The surface covered by this binder lies near the C-terminal end of the target sequence, which comes from a phosphonate utilization associated transcriptional regulator of Rhodobacterales. It is mostly helical, with aromatic and aliphatic side chains alongside polar and charged ones, and it runs out into a short terminal loop. The binder was a 64-residue minibinder.

Target sequence: MNTVARELDAAQTVQDRLNVLCDVLCFRICTLRYPPGFRLSETALAEEFACSRTPLRRVLAWLEREELISSRQGVGTFVTALDASNLGQNFVVRSTLERAVVDIDPIDDPTPLVARFEDLQDRCARLKAQPGVSVFAELDMEAFDAFVEVTGNEALRQSCKSYYGRTTRHQLHSLAKDHVWLEAAYDNLCAHLSNMHSAVAAANLEAAAYYQIAYTRMIAP

Starting binder: MSAWERVRKVVEGIIFEYEKLGSIKNKDQAKRKLEALEKVAKEDPEYKPLYEKFKKIAKKAGVI

Structure prediction before any mutation:
Amino acid sequence: MNTVARELDAAQTVQDRLNVLCDVLCFRICTLRYPPGFRLSETALAEEFACSRTPLRRVLAWLEREELISSRQGVGTFVTALDASNLGQNFVVRSTLERAVVDIDPIDDPTPLVARFEDLQDRCARLKAQPGVSVFAELDMEAFDAFVEVTGNEALRQSCKSYYGRTTRHQLHSLAKDHVWLEAAYDNLCAHLSNMHSAVAAANLEAAAYYQIAYTRMIAP
Amino acid sequence: MSAWERVRKVVEGIIFEYEKLGSIKNKDQAKRKLEALEKVAKEDPEYKPLYEKFKKIAKKAGVI
């Protein structure tokens, strides 16, 4: 059973199932499994997820509000293009939100995050020997998700995830276009994960925020 | 993004770390980037101010 099917089976409410579908499609778009210009088929997705079109349309409406897809009547629904004109502004907002993660409702006990960053650090080190863009994208997203858990504020978590989605494809598109930089990207991610692990293990959440922002600055335009 | 621009971005991230935290955690990475930036600065004078800034920081942070 794949990870999506496992999460759908574990979902206990309609909203939980919708959240899983949103996360799956966001993941596919943000990791370039659905590249810019990719056409989404409601029929194919409804069949794949074993759901009716009504809940699927709610998921697609959410993705459109997040500017991950765009729909035009009579033409279709497509993954959005990377818009260089707004990219710098989106990275500034992303960095600002990353700073806020440790100021707004920070968790009292970071111990569970120590184990998460240790695991990510070990995985990055192993996977660096056989680097791949998709695998990098998954590690990068997991690292970001772990950082966002520093705040208990759900509104802030959602804002952070929104601006990650608006920015992360910049780095991944560059790596997919020219794989020569993939090793350097893994080096940067491994260094970042080591820094985050150390900060969280020391319960120094302010340092964790600055390490996160430093990493974001390394990949921004 | 050119090879030299990628070196610049990593160096700027490490400088940000130092300016906010007063230290550089991953000294091996910083040393490798300083060496790469030195080569870039010899070929393109526009990178010389960044190289000199990062070299100062590297000395203060114990990277070199």

The structures and binding effects described here were all computed, so they are plausible estimates rather than measurements.

In the starting design, the binder's first helix supplied most of the interface. Its A3 and R6 lay against target W181, its K9 and V10 met target M218, and its F16, E17, K20 and L21 covered the patch around target Y210 and Y211. The binder's loop residues K25 and N26 and its second-helix residue Q29 reached the target helix carrying N188, A191 and N195.

Each step applied one or two swaps to the running best, initially the starting design. Swaps always refer to the binder, and every residue numbered above 64 belongs to the target.

## Step 1: R6->M + N26->M

Given R6->M + N26->M, the variant was expected to fall far short of the running best in binding the target. In the first helix, R6 had rested against target W181 and hydrogen-bonded to S174. Methionine kept only the W181 contact. In the loop, M26 retained target A191 and added S194, while neighbouring K25 gained a hydrogen bond to target S198 but left Y211. Losing arginine's polar tip may have been costly, although the paired swaps could not be judged separately.

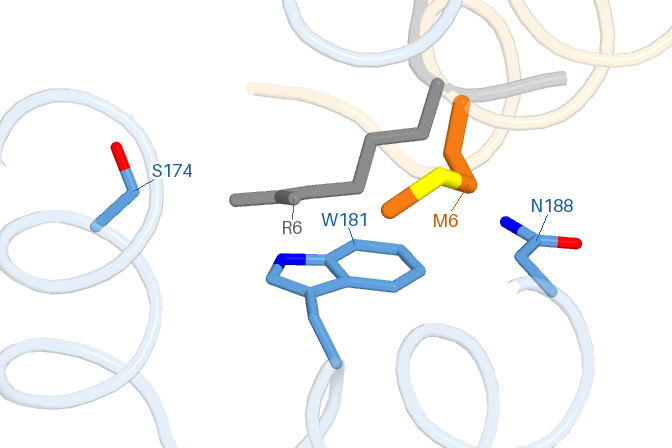
Binder swap R6->M beside target S174, W181 and N188, with the old side chain gray, the new one orange and target residues blue. Dashes in these pictures mark polar contacts in a single prediction; the text goes by what most predictions agree on, which may be fewer bonds.

## Step 2: V10->L + L21->M

The complex between the target and the V10->L + L21->M variant was predicted to hold together far less tightly than that of the running best. Both positions lie in the first helix, where V10 had touched target M218 and L21 had nestled against A207, Y210 and Y211. The variant could not be placed reliably on the target, so its contacts were unknown. Both swaps preserved hydrophobic character, suggesting that shape mattered at one or both sites.

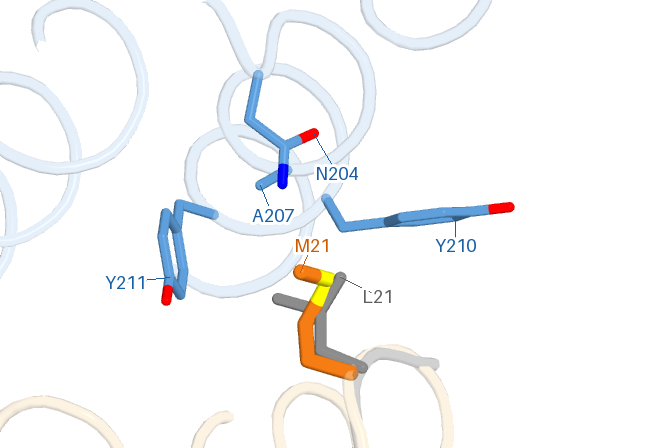
Binder swap L21->M among target N204, A207, Y210 and Y211.

## Step 3: A3->G + K20->R

In this model, A3->G + K20->R appeared to leave the binder far worse at binding the target. Near opposite ends of the first helix, A3 had contacted target W181 and K20 had lain against Y210. No dependable arrangement emerged for the variant. Glycine can loosen a helix, and arginine keeps lysine's charge while broadening its tip, so either could have contributed.

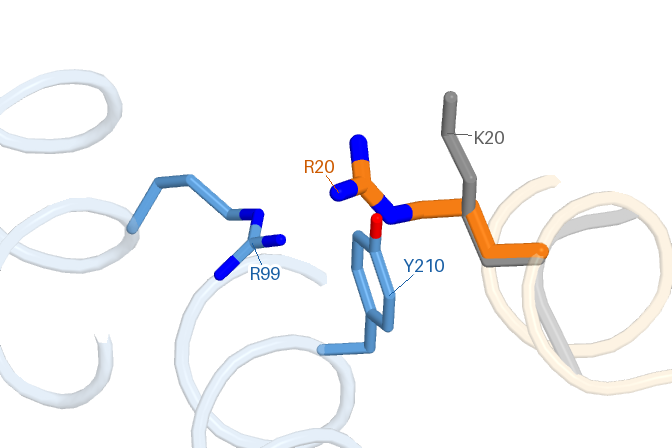
Binder swap K20->R near target R99 and Y210, with the variant overlaid on the earlier design's pose.

## Step 4: I14->A + L21->F

The model suggested that I14->A + L21->F left affinity for the target much lower than before. I14, in the first helix, had only grazed target M218, whereas L21 had sat against A207, Y210 and Y211. The variant's position was uncertain. A rigid phenyl ring may have fitted poorly in leucine's place, or trimming I14 may have weakened the binder's own packing.

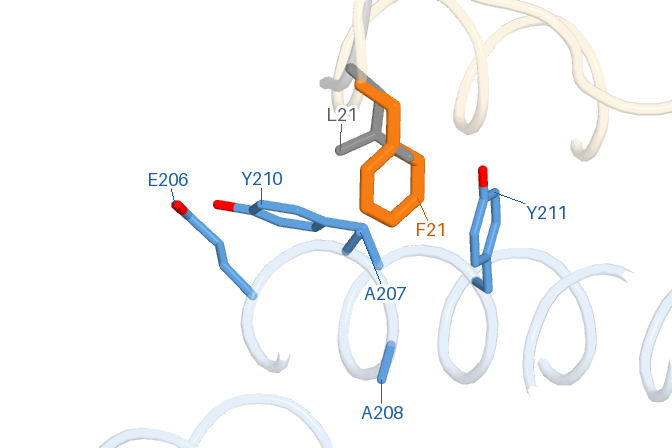
Binder swap L21->F, superimposed on the earlier pose, beside target A207, Y210 and Y211.

## Step 5: R6->W

For the R6->W variant, the interface with the target was predicted to bind worse. Tryptophan kept arginine's contact with target W181 and extended to A184 and A185, while binder K9 gained packing against target P221. However, the hydrogen bond to S174 disappeared, along with the positive charge. The added nonpolar contact apparently did not repay the loss of arginine's polar chemistry.

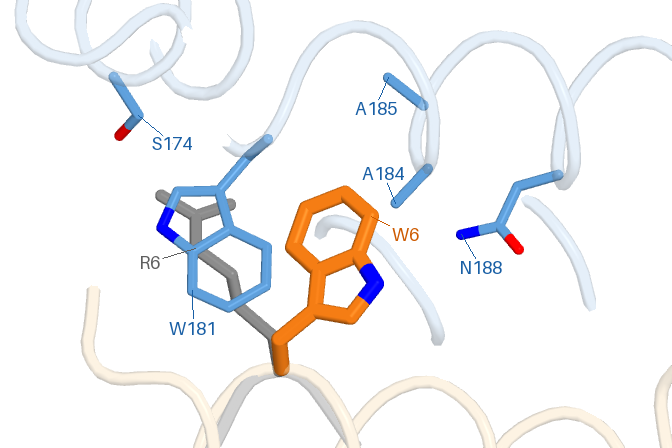
Binder swap R6->W with target S174, W181, A184 and A185.

## Step 6: K20->I

With K20->I, the variant was expected to trail the running best in binding by a wide margin. Lysine had leaned on target Y210, and the isoleucine variant had no trustworthy placement. Lysine can lay its long, flexible chain along an aromatic ring while keeping its charge in water. Short, branched isoleucine may have been unable to reproduce that fit.

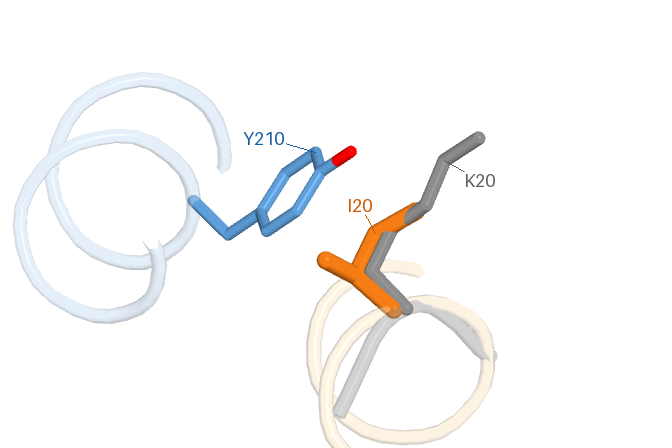
Binder swap K20->I next to target Y210, shown in the earlier design's pose.

## Step 7: F16->W + K25->Y

The target and the F16->W + K25->Y variant were predicted to form a much looser complex than the running best did. F16, in the first helix, had fitted among target Y210, I213, A214 and R217, while loop residue K25 had met N195 and Y211. The new contacts could not be established. Larger rings might have crowded either site.

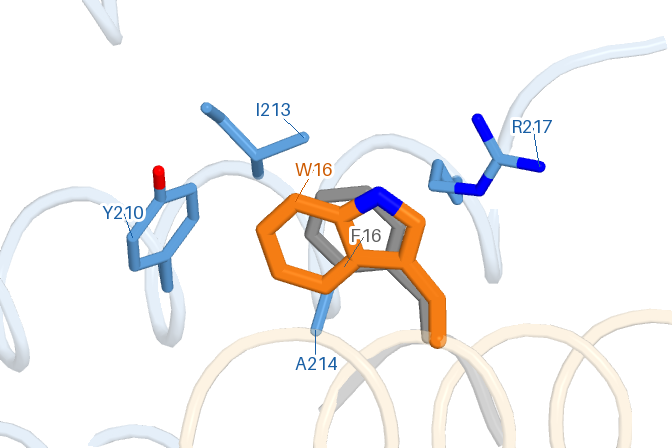
Binder swap F16->W, overlaid on the earlier pose, among target Y210, I213, A214 and R217.

## Step 8: K20->W

In this model, K20->W appeared to make the binder much poorer at binding the target. Tryptophan could in principle stack on target Y210, lysine's former partner, but no convincing bound arrangement emerged. Together with the isoleucine result, this suggested that hydrophobicity could not replace lysine's slender shape or charge.

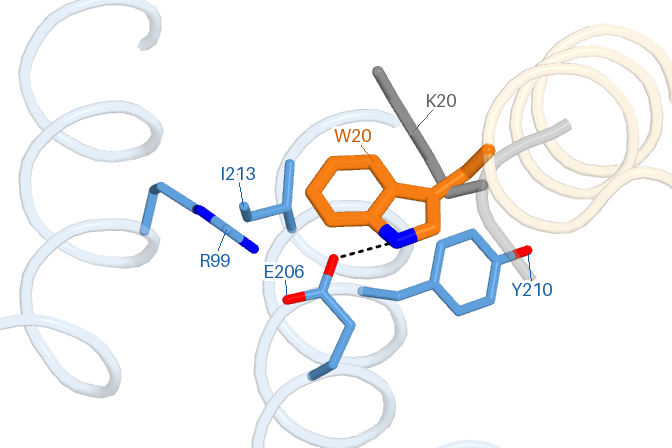
Binder swap K20->W with target R99, E206, Y210 and I213.

## Step 9: F16->Q + Q29->L

The model suggested that F16->Q + Q29->L lowered affinity sharply. The first swap put a polar amide where a ring had met the largely nonpolar patch around target I213 and A214. The second removed the side chain that had hydrogen-bonded from the second helix to target N188. Either mismatch was a plausible cause, but the variant's placement was too uncertain to tell.

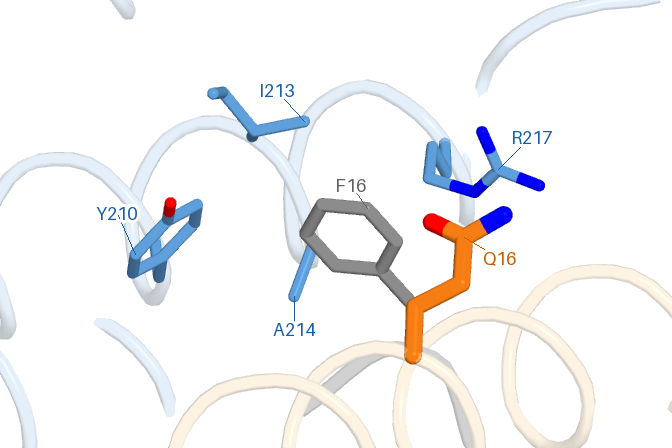
Binder swap F16->Q beside target Y210, I213, A214 and R217, superimposed on the earlier pose.

## Step 10: R6->E + F16->I

For the R6->E + F16->I variant, computed binding at the interface was far worse. Glutamate reversed the charge of the residue that had met target S174 and W181, and isoleucine removed the flat ring beside Y210, I213, A214 and R217. With no reliable complex to inspect, the effects of charge and shape remained entangled.

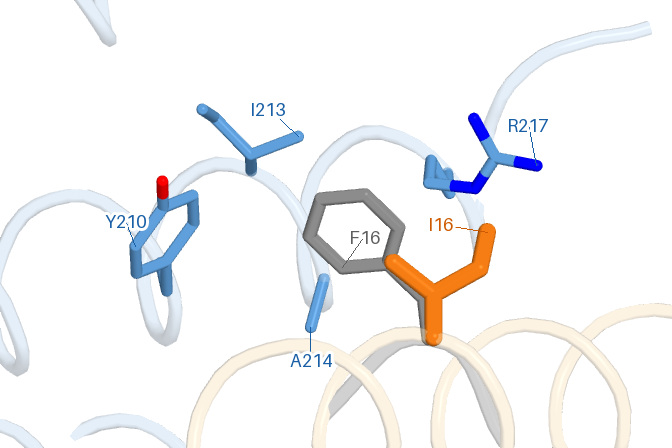
Binder swap F16->I in the earlier design's pose, with target Y210, I213, A214 and R217.

## Step 11: K9->F

Given K9->F, the variant was expected to bind far more weakly than the running best. From the first helix, K9 had lain against target M218 and hydrogen-bonded to the backbone of A220 and P221. The variant found no well-defined position. Phenylalanine's side chain cannot donate hydrogen bonds, so it probably gave up a useful hold on the target's terminal loop. The starting design remained the running best.

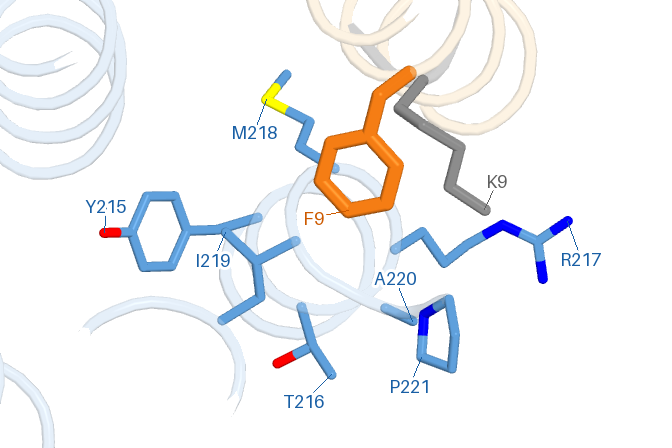
Binder swap K9->F, overlaid on the earlier pose, near target M218, A220 and P221.

## Step 12: Q29->W

The complex between the target and the Q29->W variant was predicted to be far tighter than that of the running best. Glutamine had offered a hydrogen bond to target N188. Tryptophan also bonded to N188, while spreading against D187, N188, A191 and M218. Further along the binder's second helix, R32 and K33 gained salt bridges to target D187, and K33 also hydrogen-bonded to N188.

Tryptophan's indole combines a broad face with an NH donor, which likely let it add packing without sacrificing the polar link. This variant became the running best, and W29 was carried forward.

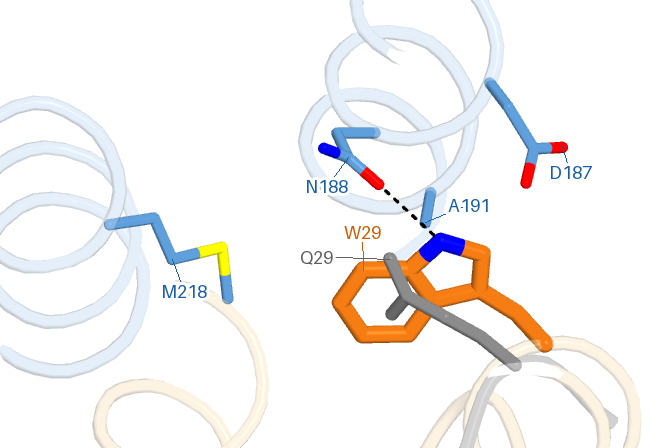
Binder swap Q29->W with target D187, N188, A191 and M218.

## Step 13: M1->R + L21->K

In this model, M1->R + L21->K appeared to leave the binder far worse at binding than the new running best. M1, at the binder's N-terminus, had only brushed target H170 and A220, while L21 had covered A207, Y210 and Y211. The variant could not be positioned with confidence. Bringing a charge onto leucine's nonpolar patch was a plausible cause, though it was not tested alone.

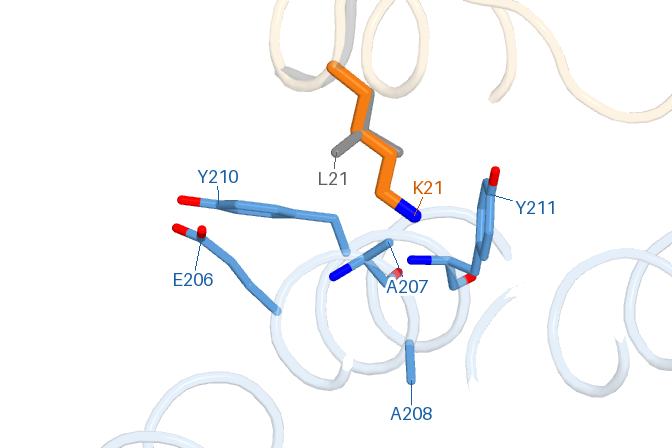
Binder swap L21->K near target A207, Y210 and Y211, superimposed on the earlier pose.

## Step 14: R32->F

The model suggested that R32->F left affinity far lower than before. R32 had formed a salt bridge from the second helix to target D187, whereas phenylalanine made no consistent contact with the target. Binder K33 lost its bridge to D187 too. This pointed to charge pairing as an important part of this region, something an aromatic ring could not supply.

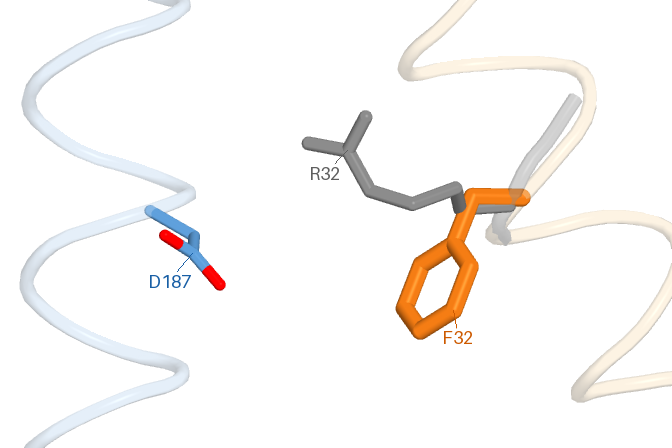
Binder swap R32->F beside target D187.

## Step 15: V10->M + G13->V

For the V10->M + G13->V variant, the interface was expected to bind much worse. In the first helix, V10 had rested on target M218, and G13 had made only glancing contact with A214 and M218. The resulting complex was too uncertain to assign contacts. Both swaps added bulk near M218 and may have held the helix away from the target.

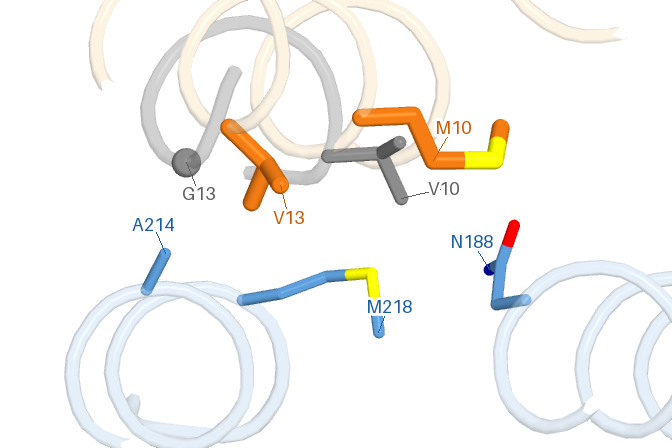
Binder swaps G13->V + V10->M with target N188, A214 and M218.

## Step 16: W4->K + G13->A

Given W4->K + G13->A, the variant was expected to surpass the running best in binding the target. Position 4, in the first helix, made no persistent target contact as either tryptophan or lysine. A13 settled against target A214 and M218, which glycine had scarcely reached. Binder R6 gained a salt bridge to target D178, while binder A3 lost contact with W181.

Alanine's methyl group may have filled a small gap and steadied the helix, but K4 could also have helped indirectly, so neither swap earned sole credit. Both were kept.

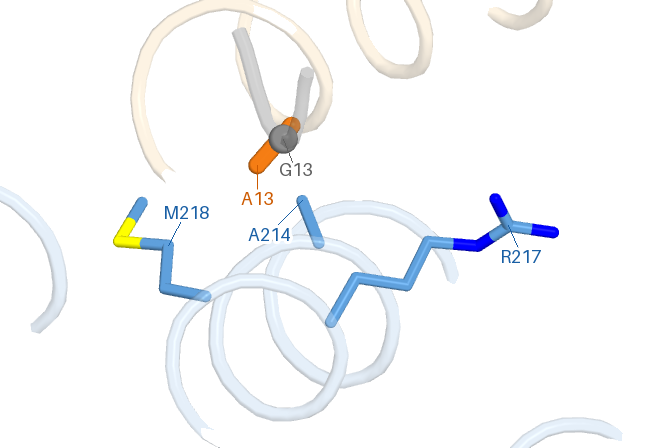
Binder swap G13->A beside target A214, R217 and M218.

## The resulting design

The best design overall combined W4->K + G13->A + Q29->W. It was predicted to bind far better than the start, and its interface was modelled with confidence.

Final binder: MSAKERVRKVVEAIIFEYEKLGSIKNKDWAKRKLEALEKVAKEDPEYKPLYEKFKKIAKKAGVI

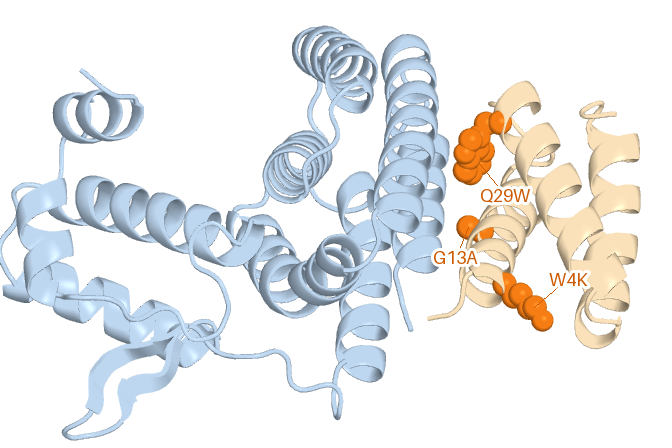
The whole final complex, with the target pale blue, the binder pale orange and side chains that differ from the start as orange spheres.

## What this target wants from a binder

Along the binder's first helix, the predictions favored closely fitted nonpolar side chains: V10 and a small A13 against target M218, F16 in the patch around I213 and A214, and L21 against A207, Y210 and Y211. Those positions were changed only in paired swaps, so their individual preferences remained tentative. Long, positively charged side chains were favored around them, with R6 near target D178 and W181, K9 at the target's terminal backbone, and K20 along Y210.

On the binder's second helix, the predictions favored a broad, hydrogen-bonding tryptophan at position 29 against target N188 and its neighbours, supported by positive R32 and K33 facing D187.

They argued against replacing binder R6, K9, K20 or R32 with hydrophobic residues and, less directly, against adding much bulk at positions 10 and 13 or altering the shape or polarity of F16 and L21. A large ring was favored where it added packing while preserving the existing polar interaction.